# Designing a minibinder against a Syntrophus phasin domain

The starting design was an 85-residue minibinder of three helices, set against a largely helical phasin domain-containing protein from Syntrophus sp. All structures and binding effects described here were computed predictions, not measurements.

Target sequence: MDSKFMGKQMLQYNKTSFEKSFSTMVNMQNNAEKMFQFWLHQTKGFPEEGRNFMFEWIDFYKKLRDDYKTSVDEGYRKMEEFLSGDHKEV

Starting design: GKHERLLLATSSVFEIMFAVAIAVAKNGSKDAIEIAIEVVKQFRDQMKEIIREVFDKDEAEDKIDQLDKPDDALIDFLKKERDKQ

In silico complex, binder last:
Amino acid sequence: MDSKFMGKQMLQYNKTSFEKSFSTMVNMQNNAEKMFQFWLHQTKGFPEEGRNFMFEWIDFYKKLRDDYKTSVDEGYRKMEEFLSGDHKEV
Amino acid sequence: GKHERLLLATSSVFEIMFAVAIAVAKNGSKDAIEIAIEVVKQFRDQMKEIIREVFDKDEAEDKIDQLDKPDDALIDFLKKERDKQ
Repeated sequence: MDSKFMGKQMLQYNKTSFEKSFSTMVNMQNNAEKMFQFWLHQTKGFPEEGRNFMFEWIDFYKKLRDDYKTSVDEGYRKMEEFLSGDHKEV
Repeated sequence: GKHERLLLATSSVFEIMFAVAIAVAKNGSKDAIEIAIEVVKQFRDQMKEIIREVFDKDEAEDKIDQLDKPDDALIDFLKKERDKQ
């Protein structure tokens, strides 16, 4: 069994593990956001202006999370190409 | 590793979200809101460090420049609420 085959198998295992962990985290965060929106509907003391700032703040960090996922995906794609012997560089 | 730090940090956003909302809504106490302000500031500084670690240099600096707006807006809102108490 050559080292390229072993490298491909480990890469796919790492990729799948990362994708599963990321998806789980996103689901938990989406659920937390839904719970927050429900709590906010039950609460009188939180002003409308503050709600807007909170959601803009949350949305920025959600976008940051998603941009990181994109960066990781590109890294996996490049490693997959390298281990496949694909050198169509430039 | 790096991806764990970023994922944990983005989860902290939601914990801070609840802490901020409770500080403003429950009692509106000046002390509780001041603690929330300090938590958001510390989180901002930690996120800047994490962004520099996990993104390429040019992308990291762009995200850090964009980050100040939502963080500063939230902090300014909290300061206004604190001063109402």

Binder helix 1 ran along the target from F18 and Y68 at one end, past W57 and I58, to F36, W39 and F46 at the other. Helix 2 met the target's W57, Y61, L64 and Y68, while helix 3 covered the stretch from its P47 to D67. Most contacts were nonpolar. Every substitution below refers to the binder.

## Trial 1: V13L + V54L

Modelling V13L + V54L suggested better binding. Position 13, in helix 1, still lay against target W57, I58 and Y61, and position 54, in helix 2, against target Y68. Leucine reaches farther than valine and suits a helix better, so either substitution may have helped. This variant became the current lead.

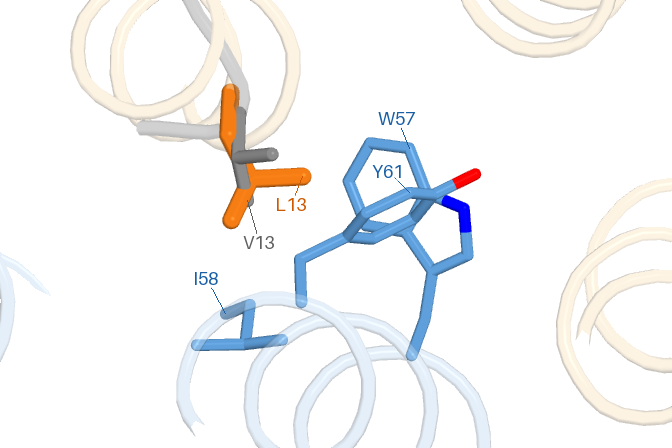
V13L beside target W57, I58 and Y61, with the old side chain gray, the new one orange and target residues blue. These views use one predicted model apiece and draw its polar contacts as dashes; the discussion ignores those that don't recur across predictions.

## Trial 2: H3N + F18M

In a word, the prediction for H3N + F18M was worse. Near the start of helix 1, asparagine kept histidine's contact with target F18 but lost its packing and hydrogen bond with target Y68. Methionine at binder position 18 still met target F36 and W39. Weaker packing at position 3 was a plausible cause, and the pair was dropped.

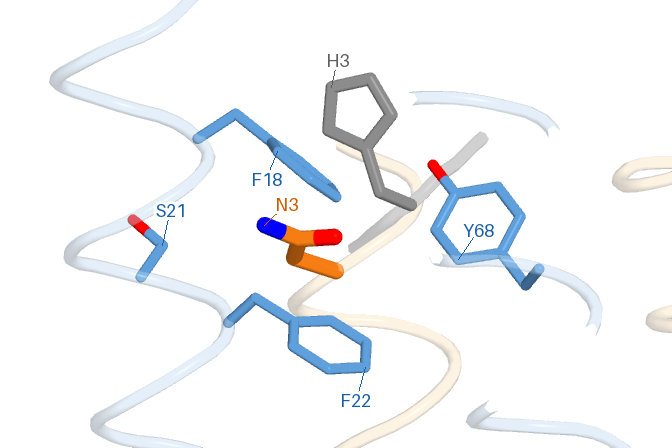
H3N with target F18, S21, F22 and Y68.

## Trial 3: L8R + L54M

With L8R + L54M, predicted binding held steady. Neither leucine nor arginine at helix 1 position 8 touched the target consistently, and methionine took over leucine's contact with target Y68. One flexible nonpolar side chain apparently served about as well as another there. The current lead was retained.

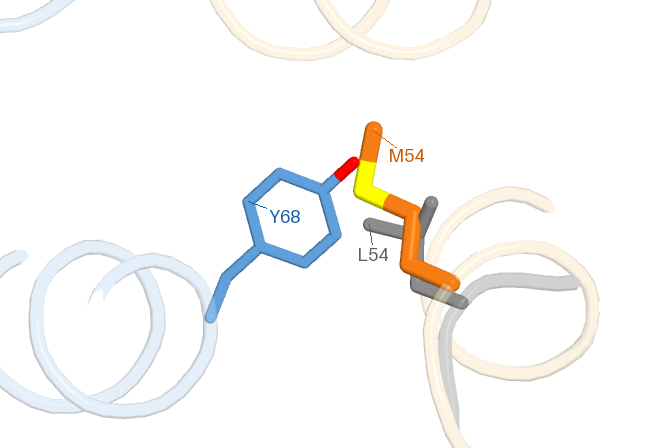
L54M next to target Y68.

## Trial 4: V20T + R44Q

V20T + R44Q was likely a setback for predicted binding. Threonine in helix 1 still touched target M54, but brought a hydroxyl to a nonpolar contact, a possible cost. In helix 2, R44 had only grazed target Y61, whereas glutamine rested on target W57. Neither substitution was kept.

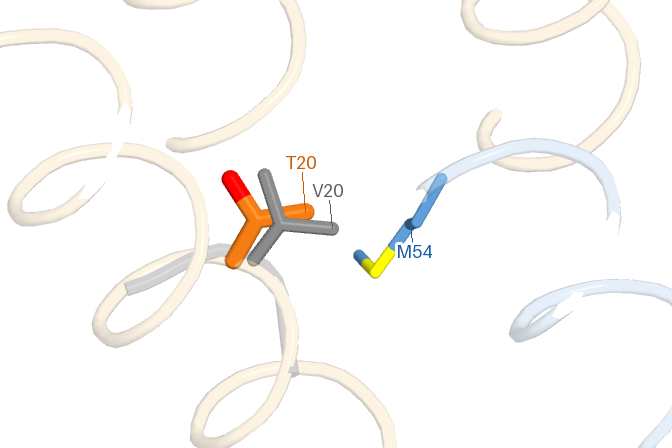
V20T beside target M54.

## Trial 5: L6Q + F14M

Modelling L6Q + F14M pointed to much poorer binding. Glutamine gave up the contact L6 had made with target Y68. Binder F14 had lain across target Q29, A32, E33 and I58, but methionine met W57 and Y61 instead, and binder T10 lost its hydrogen bond to target Q29. The pair seemed to disturb the seating of helix 1 and was discarded.

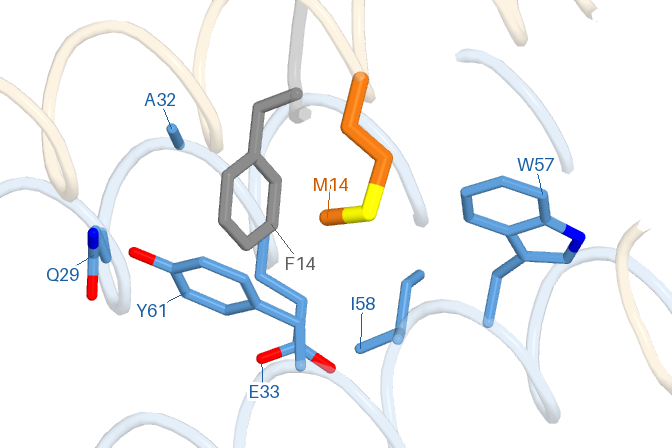
F14M among target Q29, A32, E33, W57, I58 and Y61.

## Trial 6: L13Y + I16F

The computed verdict on L13Y + I16F was far worse. Both original helix 1 residues had rested on target W57, with L13 also reaching I58 and Y61. The variant could not be placed reliably, so its contacts were unknown. Two added rings may have crowded this patch, and the current lead stood.

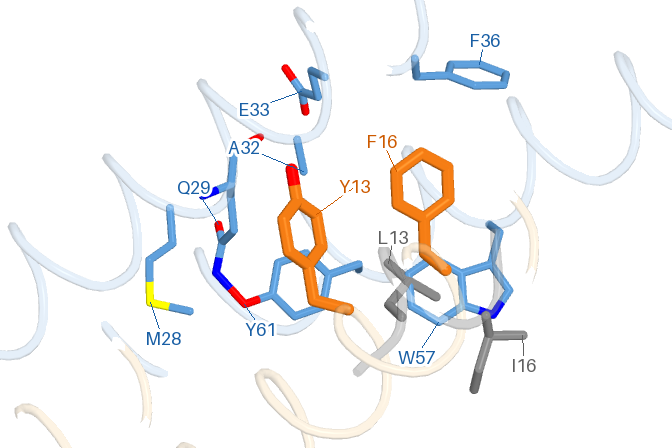
L13Y + I16F with target M28, Q29, A32, E33, F36, W57 and Y61.

## Trial 7: F18Q + F77Q

With F18Q + F77Q, predicted binding weakened sharply. Binder position 18 lost its hold on target F36 and W39. In helix 3, F77 had covered target P47, G50 and F53, of which glutamine retained only F53. Short polar amides probably covered these nonpolar surfaces poorly, and both were rejected.

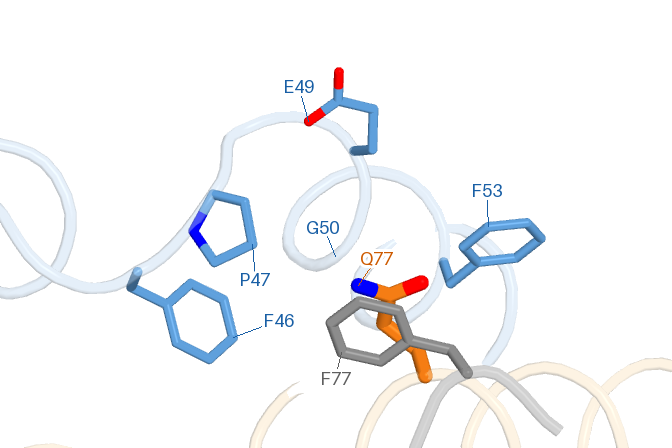
F77Q near target F46, P47, E49, G50 and F53.

## Trial 8: M17F + V24W

M17F + V24W was likely a large setback in predicted binding. In helix 1, M17 had met target F36, M54 and I58, whereas phenylalanine touched only I58. Tryptophan spread from valine's partner, target F46, onto loop residues T43, G45 and P47. Binder H3 also lost target Y68, suggesting that the added bulk had shifted the helix. The pair was set aside.

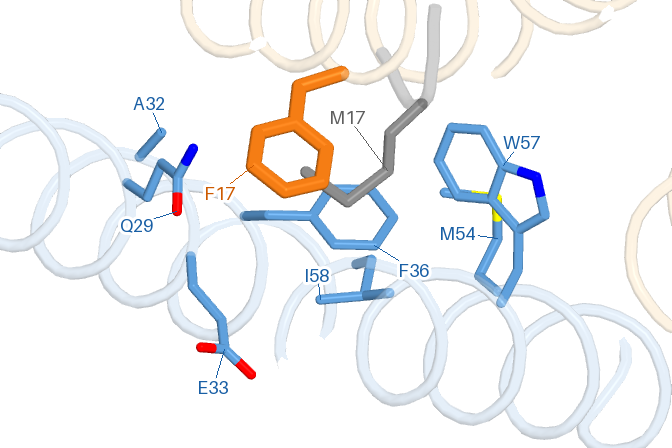
M17F with target Q29, A32, E33, F36, M54, W57 and I58.

## Trial 9: M17Y + A73Y

Modelling M17Y + A73Y indicated far poorer binding. No dependable arrangement emerged to compare with the contacts of M17 on target F36, M54 and I58, or of helix 3 residue A73 on target F53. A buried hydroxyl at 17 or excess bulk at 73 could have been responsible. Neither was carried forward.

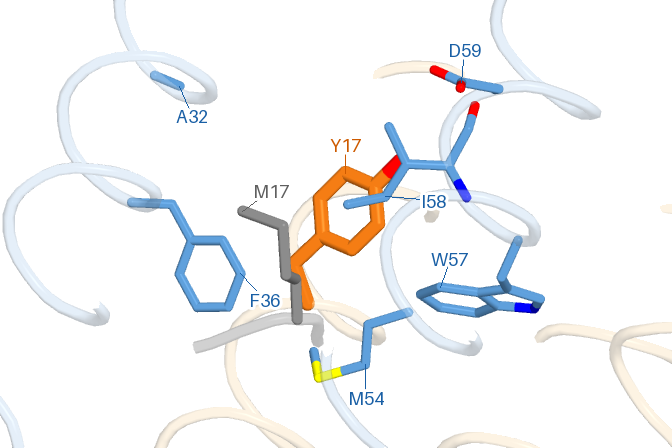
M17Y, laid onto the earlier design's pose, with target A32, F36, M54, W57, I58 and D59.

## Trial 10: V24T + A73E

The prediction for V24T + A73E came down to one word, worse. Threonine only brushed target F46, which valine had packed against, and binder A25 lost that contact too. Glutamate still touched target F53 but placed a negative charge near target E56. Looser loop packing and repulsion were both plausible costs, and the current lead remained.

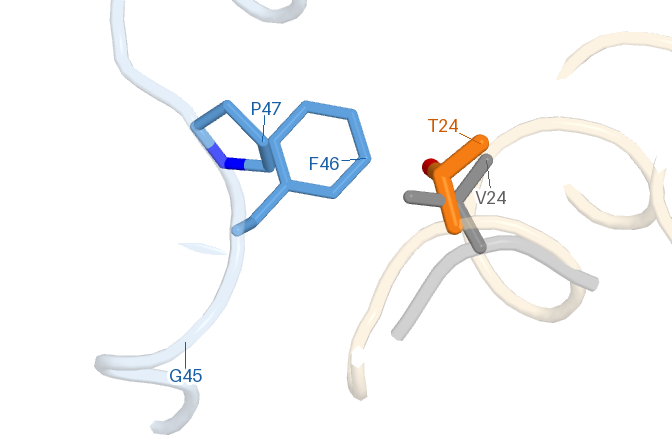
V24T beside target G45, F46 and P47.

## Trial 11: K2N + L7S

With K2N + L7S, predicted binding weakened. Position 2 stayed at the fringe of target Y68. Serine kept leucine's contact with target M25 but not F22, and binder H3 came away from target Y68. The start of helix 1 may have loosened, since serine and asparagine both favor helices less than the residues they replaced. The pair was dropped.

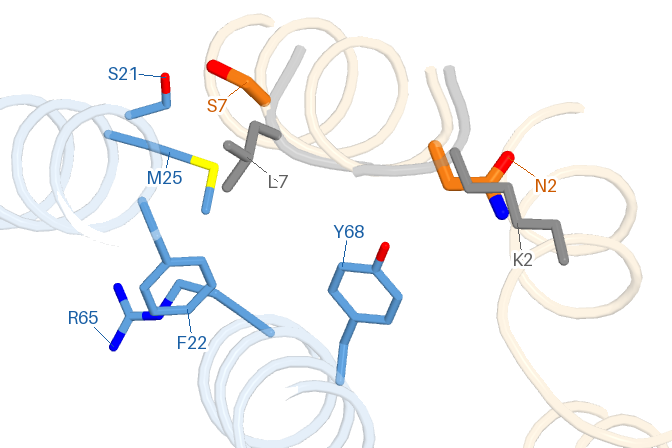
K2N + L7S with target S21, F22, M25, R65 and Y68.

## Trial 12: M17F + P70H

M17F + P70H was likely an improvement in predicted binding. This time phenylalanine kept methionine's partners, target F36, M54 and I58, and added W57. In helix 3, histidine extended proline's contact with target F60 to E56 and W57. Both rings plausibly improved packing around that tryptophan, and the contrast with trial 8 cast suspicion on V24W. This variant became the current lead.

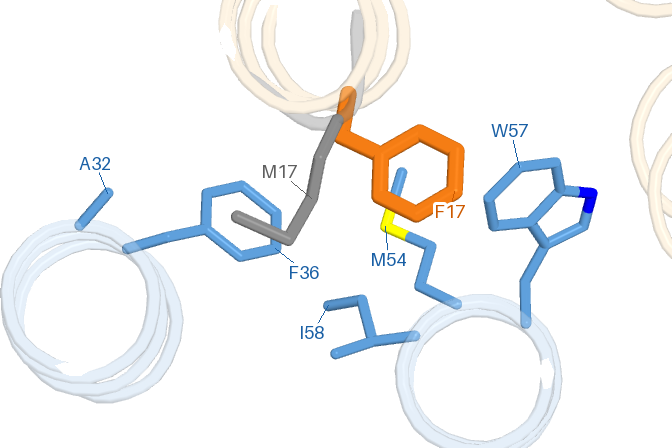
M17F among target A32, F36, M54, W57 and I58.

## Trial 13: F14L + A25E

Modelling F14L + A25E suggested much poorer binding. Binder F14 had covered target A32, E33, F36 and I58, while leucine scarcely reached A32. Glutamate kept alanine's contacts with target G45 and F46 and added T43, pressing a charge against a largely nonpolar loop. Either change could have been costly, and neither was kept.

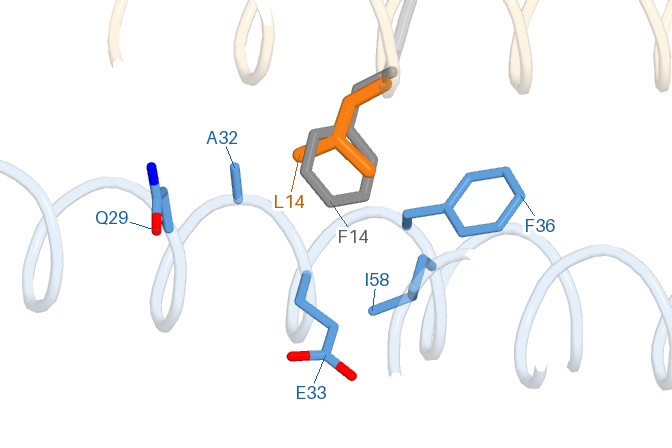
F14L with target Q29, A32, E33, F36 and I58.

## Trial 14: F18K + A21T

In a word, F18K + A21T was predicted to be better. Lysine preserved phenylalanine's contacts with target F36 and W39, presumably through its long hydrocarbon stem. One turn along helix 1, threonine added target L40 and T43 to alanine's W39 and F46, and binder V20 gained target F46. Fuller packing by the loop was a likely explanation, and the pair joined the current lead.

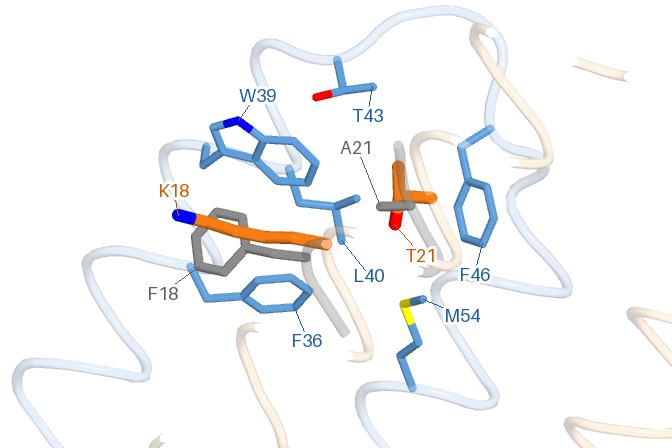
F18K + A21T with target F36, W39, L40, T43, F46 and M54.

## Trial 15: L7A + F43L

With L7A + F43L, predicted binding barely moved. Alanine kept target M25 but lost M28, and leucine in helix 2 maintained phenylalanine's contact with target W57. Both positions apparently tolerated a smaller nonpolar residue, so lost bulk at position 7 was unlikely to explain trial 11 alone. The current lead was unchanged.

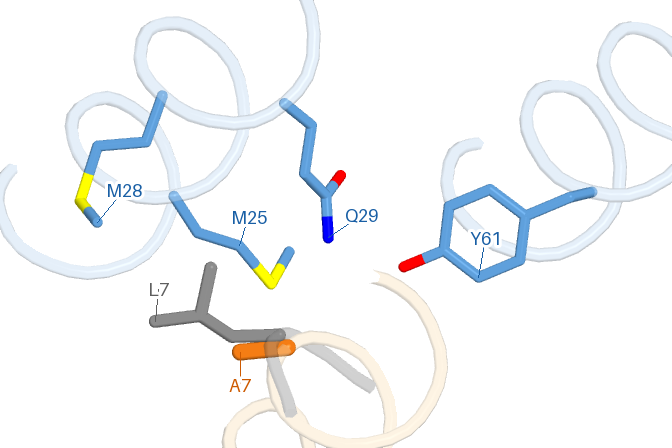
L7A near target M25, M28, Q29 and Y61.

## Trial 16: V20N + D71N

V20N + D71N was likely a major setback for predicted binding. Asparagine at 20 lost target F46 and hardly touched M54. In helix 3, position 71 kept its hydrogen bond to target W57 but lost its charge and its packing there. Together with trial 4, this suggested that position 20 preferred a nonpolar residue. The pair was rejected.

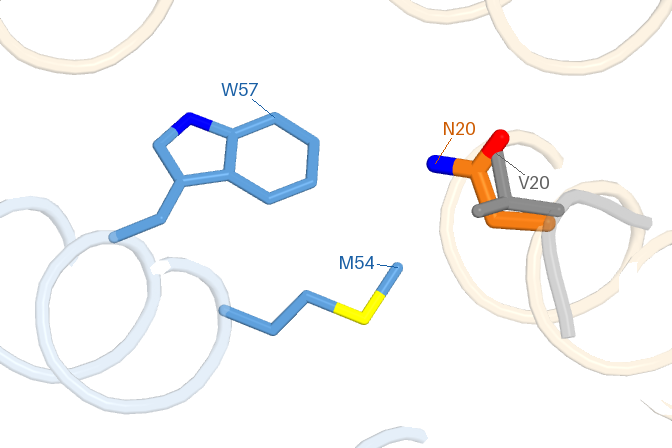
V20N with target M54 and W57, the old binder laid onto the new pose.

## Trial 17: H3V + F14L

Modelling H3V + F14L suggested essentially unchanged binding. Valine kept target F18, S21 and M25 and added F22, but lost Y68 and the hydrogen bond to S21. Leucine held target A32 and F36 while giving up E33 and I58. Its tolerance here implicated A25E in trial 13, although H3V may have offset a loss. The current lead stayed.

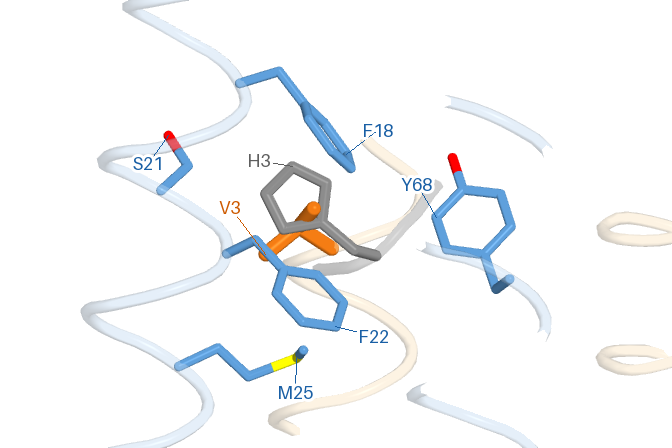
H3V among target F18, S21, F22, M25 and Y68.

## Trial 18: T10Y + A73N

Summed up in a word, the prediction for T10Y + A73N was worse. In helix 1, T10 had formed hydrogen bonds with target Q29 and Y61, and tyrosine touched both without bonding to either. Asparagine, like alanine, lay on target F53. The lost hydrogen bonds offered the clearest explanation, and the pair was not retained.

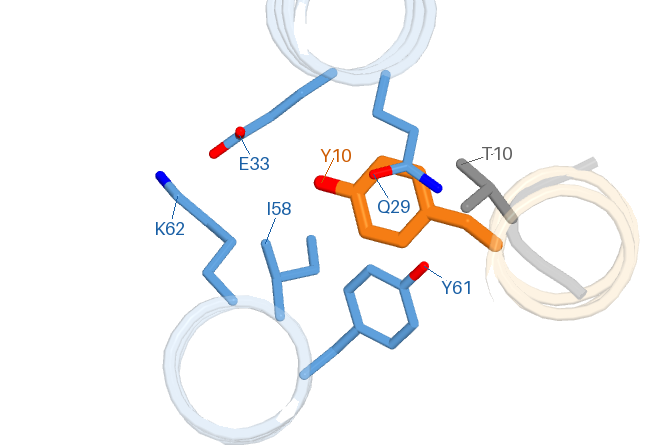
T10Y with target Q29, E33, I58, Y61 and K62.

## Trial 19: I22E + A73V

With I22E + A73V, predicted binding stayed about level. Glutamate in helix 1 preserved isoleucine's contact with target W39, and valine preserved alanine's with target F53, although binder K18 lost target F36. Position 22 may have been exposed enough to accept a charge. The current lead was kept.

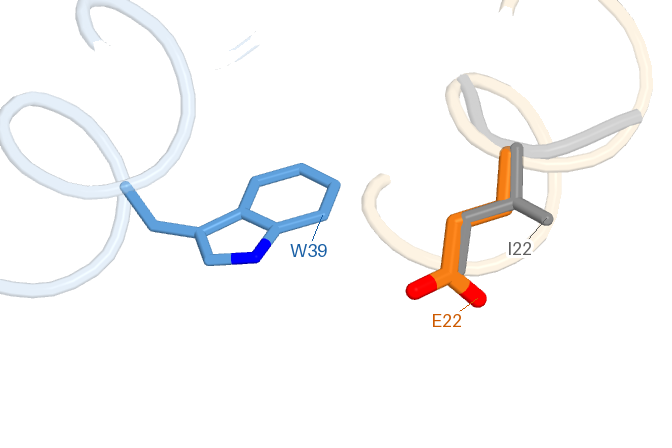
I22E beside target W39.

## What the target wants from a binder

The best design came from trial 14. It carried V13L + V54L + M17F + P70H + F18K + A21T and was predicted to bind far better than the start.

Final design: GKHERLLLATSSLFEIFKAVTIAVAKNGSKDAIEIAIEVVKQFRDQMKEIIRELFDKDEAEDKIDQLDKHDDALIDFLKKERDKQ

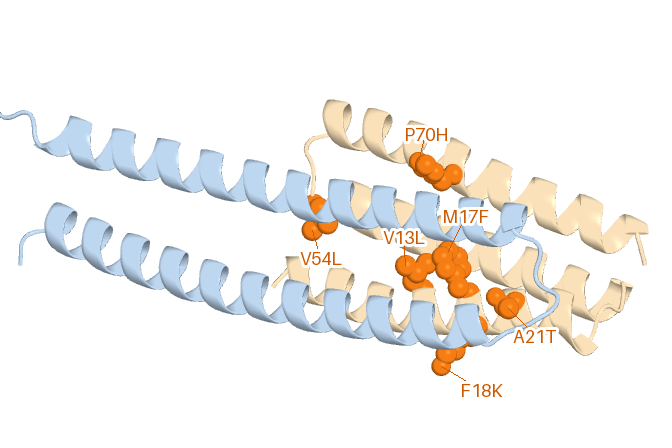
The final complex, with the target pale blue, the binder pale orange and side chains that differ from the start as orange spheres.

Because substitutions came in pairs, preferences at single positions remained inferences. The predictions favored close nonpolar packing around target W57, supplied by binder L13, F17, F43, M47 and L67, alongside H70 and a hydrogen bond from D71. Binder F14 covered the patch around target A32 and F36, though leucine could serve in one setting. Leucine or methionine at 54 suited target Y68, and binder F77 spanned target F46 to F53.

Near the target's F46 loop, the models favored compact residues: valine at binder positions 20 and 24, threonine at 21 and alanine at 25. They also favored keeping binder T10 for its hydrogen bonds to target Q29 and Y61, and a small nonpolar residue at 73. Lysine worked at binder position 18, and positions 8 and 22 appeared to accept charge.

The changes to avoid, on these predictions, were added rings at 13 and 16 together, tyrosine at 10 or 17, polar residues at 20 or 77, tryptophan or threonine at 24, and glutamate facing the target's loop or its E56.